# Binding a strand edge and helix of a Legionella BON domain

The surface covered by this minibinder lay near the N-terminus of a BON domain-containing protein from Legionella. It took in an exposed beta strand, the neighbouring helix with the loop after it, and the greasy side chains between them.

Target sequence: MSKVTMKVSNGTIYLSGEVDSDKDFENIVTLAESTAGVTAVNVDNLFVKDNHQSLADLYLTAKIKGTLIRKNILDKNFSAWTIDIKTQNGHVYLTGQADSVINKQAILDTVKSITEVKTIDDNL

Starting binder: DENDLTVFERDGVRIEFEVGEGFTVESLRKLVRALMEVNGPPPEDFDEILRDADRVYDEAEEIRRRQ

This is the structural model for those sequences.
Amino acid sequence: MSKVTMKVSNGTIYLSGEVDSDKDFENIVTLAESTAGVTAVNVDNLFVKDNHQSLADLYLTAKIKGTLIRKNILDKNFSAWTIDIKTQNGHVYLTGQADSVINKQAILDTVKSITEVKTIDDNL
Amino acid sequence: DENDLTVFERDGVRIEFEVGEGFTVESLRKLVRALMEVNGPPPEDFDEILRDADRVYDEAEEIRRRQ
């Protein structure tokens, strides 16, 4: 059972505690990153009980997804998404179909702006 | 913590926060909802907990204005 608490100060959300799975980690961090008034999410004290993926990659995926939602580039409802975002060791893999050339450019520009991103493999 | 932040705590949901700088009542509601979902199935009093969050936010904002 997950046990997570939050502290919100100076536009930063500090997440503390433990989630049950990699999926729960990614989801809570994505929601935090997508929140109005939030400019950073600190996960130093957030752990995964049944961890199978790098926390850095989970964080990066969540930051990308959350930023895209916060900027209204992608829908907050994941079932409406026609693209997939995966990360490994700071390398971002984008697949699927962007809604338009303008939408694709907005996605790429946003992903490029994120400091932790090393490379982008664009298959959109 | 107590000196700098408002605390919302109900039934396994704990958020310490400041009002202002674009962090709205909707921001707080979103985070409360997220915690209820990750910490377990939504409780029966889900809507009441969200209304409590609204009230706590509004009280914190009023206190901030008076300072």

In the starting design, binder residues R14 to E18 ran alongside the target strand, making backbone hydrogen bonds with M6 and V8. The binder's first helix lay across target V4, M6, I13 and L31. All structures and outcomes here were computed, and none was checked at the bench. Each step made one or two replacements in the baseline, the best binder up to that point.

## The binder's helix and the loop before it

Step 1 combined L35W with V38Y and underperformed badly in silico. Binder L35 had rested against target V4 and M6, and binder V38 against V4. With both made aromatic, the binder could not be placed reliably. Crowding was a plausible cause, though neither ring could be singled out.

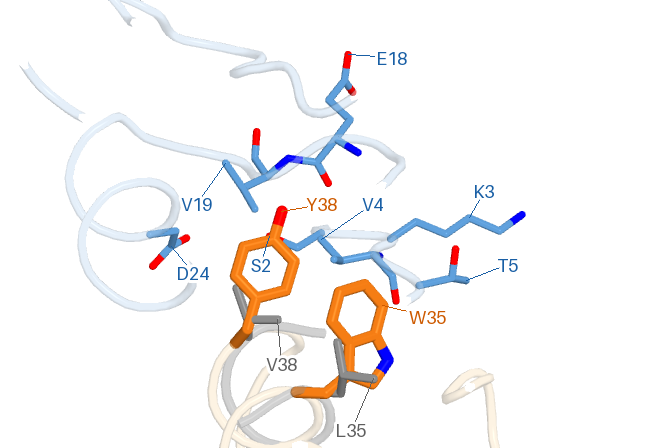
L35W and V38Y overlaid on the earlier pose near target S2, V4, V19 and D24, with old side chains gray, new ones orange and target residues blue. The close-ups each come from a single predicted structure, whose polar contacts are dashed; the text counts only contacts that most of the models share.

F23Y, in step 2, came out far behind in the prediction. This binder loop residue touched target V8 with either ring, while binder V38 shifted from target V4 to V19. The added hydroxyl found no hydrogen bond with the target, so it may have been a polar burden in a greasy spot.

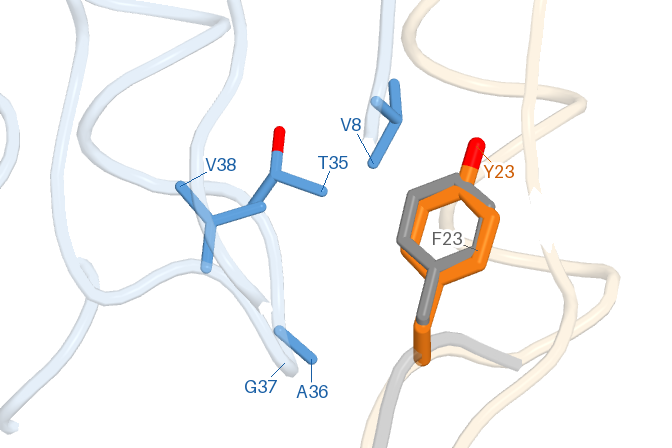
F23Y beside target V8 and the T35 to V38 loop.

Step 3 paired E18M with V38I and underperformed the baseline. Binder E18 had hydrogen-bonded to target S9 and the backbone of V8, whereas methionine only grazed V8 and N10. Isoleucine at 38 brushed target S2, V4, V19 and D24 without keeping valine's firm contact with V4. Either loss could have mattered.

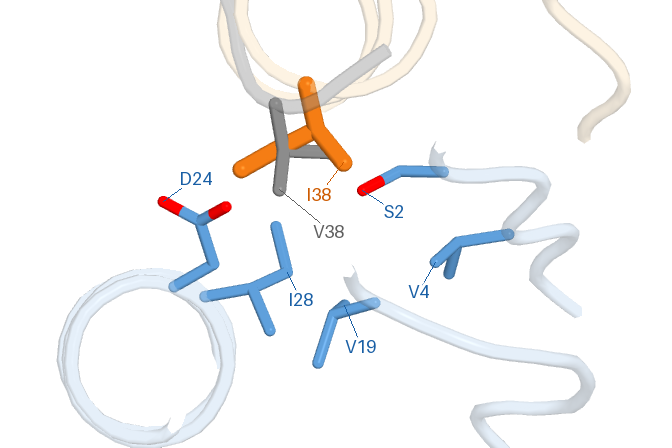
V38I among target S2, V4, V19, D24 and I28.

With K30R and L35R, step 4 fell well behind in the prediction. Binder R30 kept a hydrogen bond to target S34 and touched T35, but lost lysine's contacts with target L31 and the S34 backbone. Binder R35 bonded to the backbone of target S2 and V4, yet brought a charge next to V4 and M6. Farther off, binder E18 and G22 lost their backbone bonds to target V8 and G37, suggesting that the new bonds came at the expense of the overall fit.

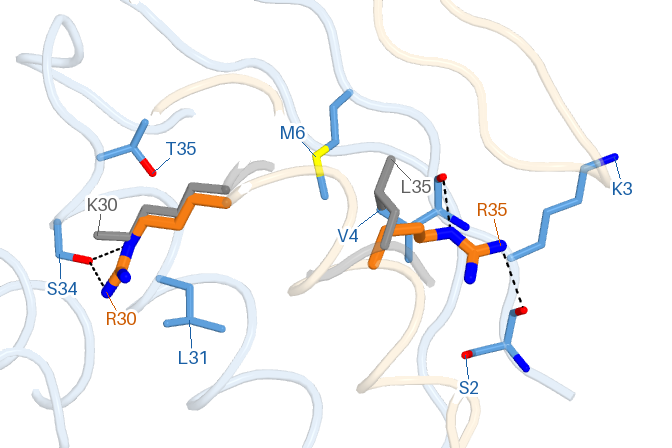
K30R and L35R with target S2, V4, M6, L31, S34 and T35.

## The paired strands and the helix alongside

Step 5, E16M with V38H, underperformed by a wide margin. Binder E16 had paired with the backbone of target M6 and V8 and lain against K7, while binder V38 had touched V4. The variant gave no dependable pose, leaving no new contacts to show which replacement was responsible.

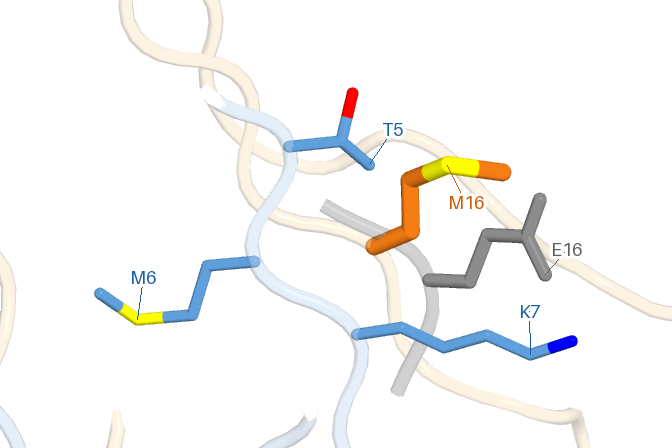
E16M near target T5, M6 and K7.

E44S, in step 6, finished about level with the baseline. Neither side chain made lasting contact with the target from this binder loop, which probably explained the indifference.

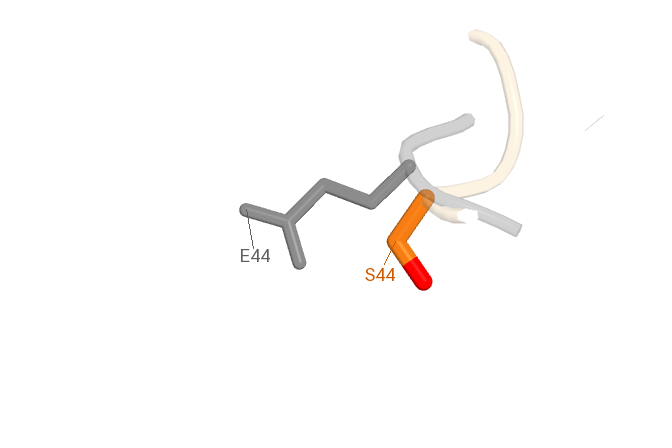
E44S, with no target residue close enough to draw.

In step 7, A34P came out far behind in silico. Proline still touched target L31, as alanine had, but it lacks the amide hydrogen that a helix needs and may have distorted this one. Binder K30, a turn away, lost its hydrogen bonds to target S34 and sat near the like charge of target K76.

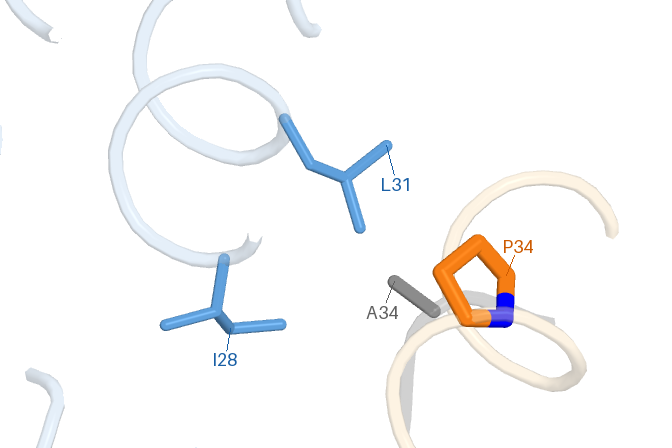
A34P facing target I28 and L31.

Step 8 brought I15V and E16K, and the pair underperformed heavily in the prediction. Binder I15 had leaned on target M6, with E16 beside target K7. A shorter side chain at 15 could have loosened the packing, and lysine at 16 could have repelled K7. With no trustworthy pose, both ideas remained guesses.

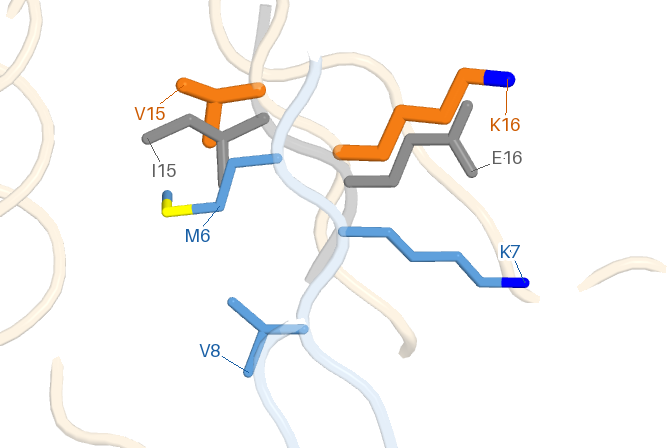
I15V and E16K along target M6, K7 and V8.

## Around target V4

E21N and L35M together came out behind the baseline in step 9. Binder residue 21 stayed peripheral, skimming target G37 and now N10 as well. Methionine at 35 kept target V4 and M6 and added T5, but binder R14 lost T5 and binder V38 slid from V4 to V19. The packing seemed rearranged to no benefit, though the two effects could not be separated.

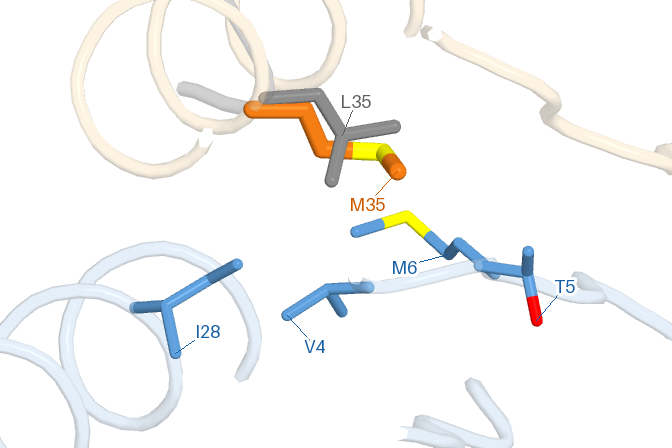
L35M with target V4, T5, M6 and I28.

Step 10 made V38L alone, which outperformed the baseline in silico. Where valine had reached only target V4, leucine also met S2, V19, D24 and I28. It extends farther from the backbone and suits a helix better, so it probably filled a hollow that valine had left partly empty. This design became the baseline.

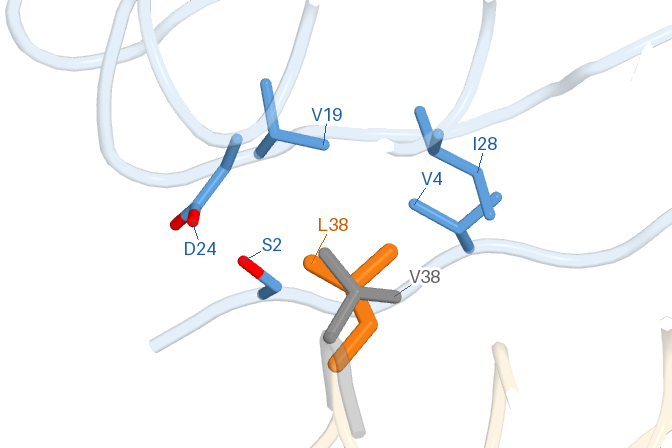
V38L surrounded by target S2, V4, V19, D24 and I28.

## Facing target K7, L31 and M6

E16M returned by itself in step 11 and made no appreciable difference in the prediction. Methionine preserved the backbone bonds to target M6 and V8 and the contact with K7, so glutamate's charge appeared dispensable. That pointed to V38H as the likelier trouble in step 5, although the baseline had since changed. It was not carried forward.

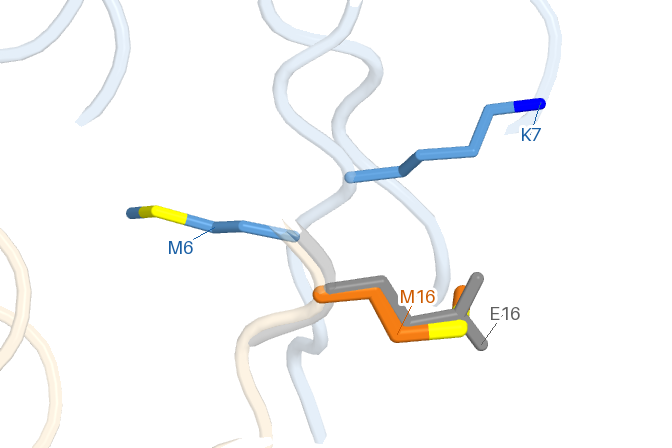
E16M next to target M6 and K7.

Step 12, A34E, underperformed sharply in silico. Glutamate still touched target L31, but set a larger, charged group against that hydrophobic side chain. Binder L35 lost target V4, L38 lost S2, and E18 lost a hydrogen bond to the N10 backbone, as though the binder had been nudged out of position.

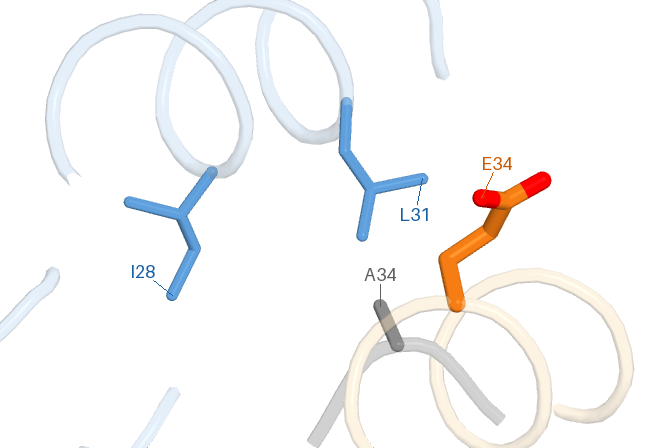
A34E opposite target I28 and L31.

The prediction for E16Q, step 13, was roughly a tie, and the baseline stayed. Glutamine retained the same contacts with target M6, K7 and V8. Like methionine, it is long and uncharged, reinforcing the impression that this position worked mainly through its backbone.

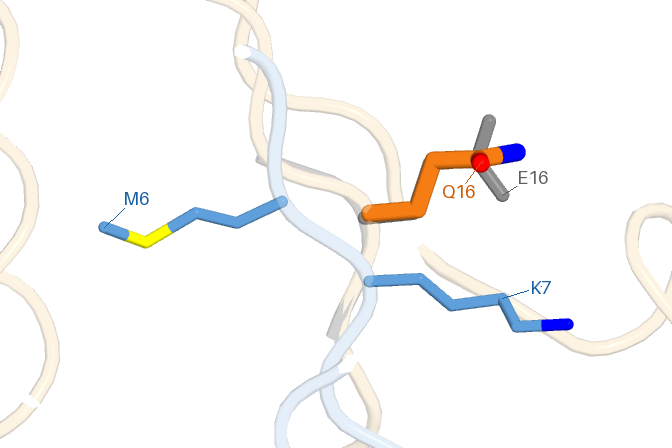
E16Q alongside target M6 and K7.

L35I put step 14 far behind in the prediction. Isoleucine held on to target M6 but lost V4. The two isomers are similarly greasy, so shape was the likely issue: branching next to the backbone changes a side chain's reach and sits less comfortably in a helix.

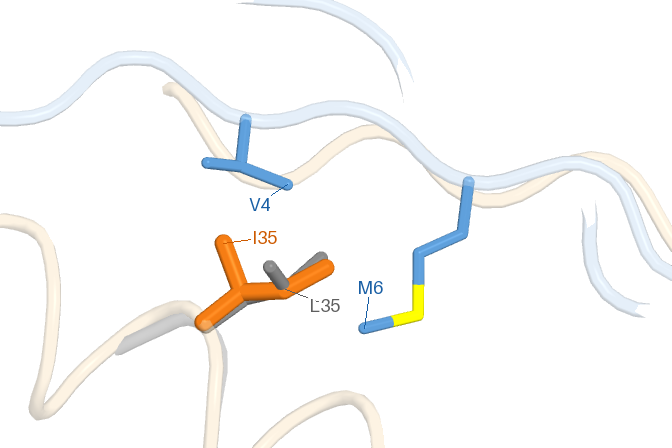
L35I with target V4 and M6.

## Around target V8 and along the strand

In step 15, F17W underperformed by a large margin in silico. Both rings contacted target V8, but with tryptophan, binder E18 and G22 lost hydrogen bonds to the backbone of target N10 and G37. Binder K30 also left target L31. The bigger ring may have wedged this end of the interface apart.

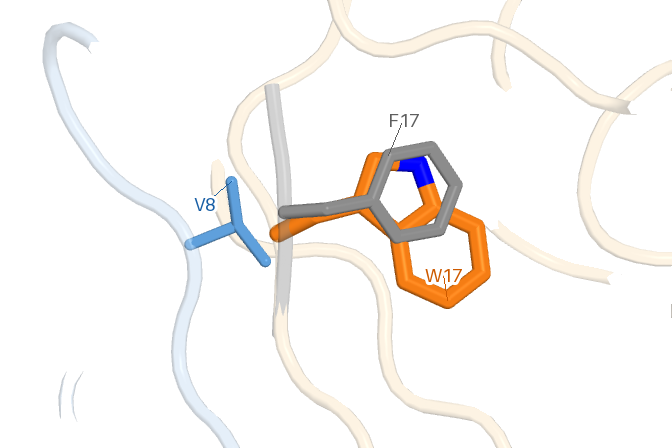
F17W against target V8.

Step 16 joined E2D to L28F and came out ahead in the prediction. Binder E2 had made no persistent contact, whereas D2 lay against target K7 and formed a salt bridge. Binder residue 28 stayed off the target in both forms, while binder F23 gained a contact with target V38. The salt bridge was an appealing explanation, but F28 might have helped through the binder's own fold. Both were carried into the new baseline.

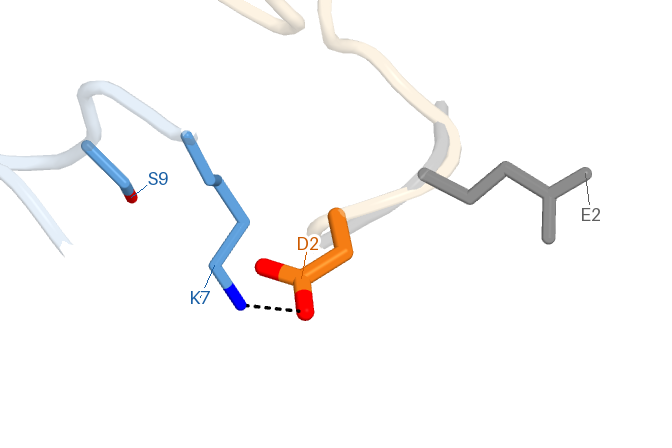
E2D near target K7 and S9.

E16V with L31Y, in step 17, fell far behind in silico. Valine kept the strand contacts at 16. Tyrosine retained binder L31's contacts with target M6 and I13, added target L31 and T35, and hydrogen-bonded to T35. However, binder D2 and L5 lost their packing against target K7, and binder E18 lost its bond to S9. The bulky ring may have displaced the strand, though valine could have contributed.

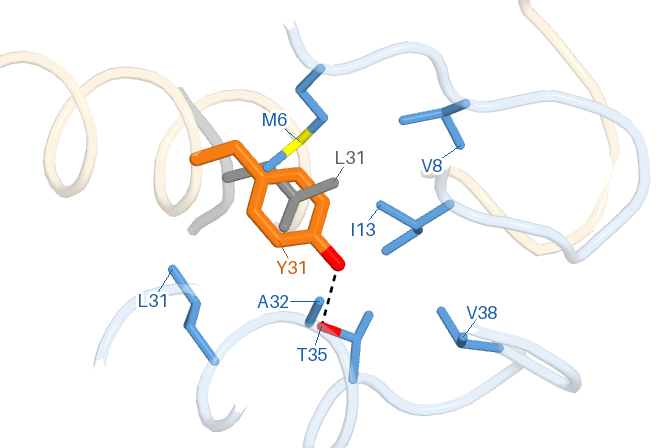
L31Y among target M6, V8, I13, L31 and T35.

## What the target wanted

The best design was the one from step 16, carrying E2D, L28F and V38L. It far outperformed the starting binder in silico, and its interface was predicted with confidence.

Final binder: DDNDLTVFERDGVRIEFEVGEGFTVESFRKLVRALMELNGPPPEDFDEILRDADRVYDEAEEIRRRQ

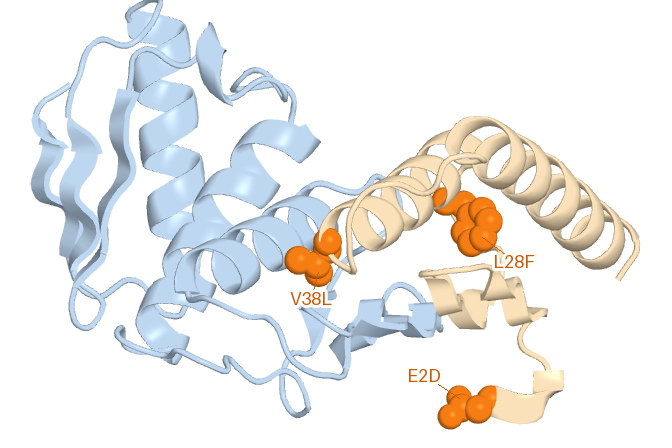
The final complex, with the target pale blue, the binder pale orange and side chains that differ from the start as orange spheres.

The predictions favored an intact backbone pairing between the binder's strand and target M6 and V8, backed by closely fitted hydrophobic side chains. On the binder, that meant leucine at 35 against target V4 and M6, leucine at 38 reaching toward V19 and I28, phenylalanine at 17 and 23 around V8, and a small alanine at 34 facing target L31. Binder I15 and L31 covered target M6, though their replacements were only tried in pairs.

At the rim, the favored design had binder D2 opposite target K7, E18 bonding to S9 and K30 bonding to S34. Binder position 16 tolerated methionine or glutamine, and 44 tolerated serine. The predictions argued against larger or more polar rings around target V8, proline or glutamate at binder 34, and isoleucine at 35. Extra contacts were of little use when the pairing or packing around them slipped.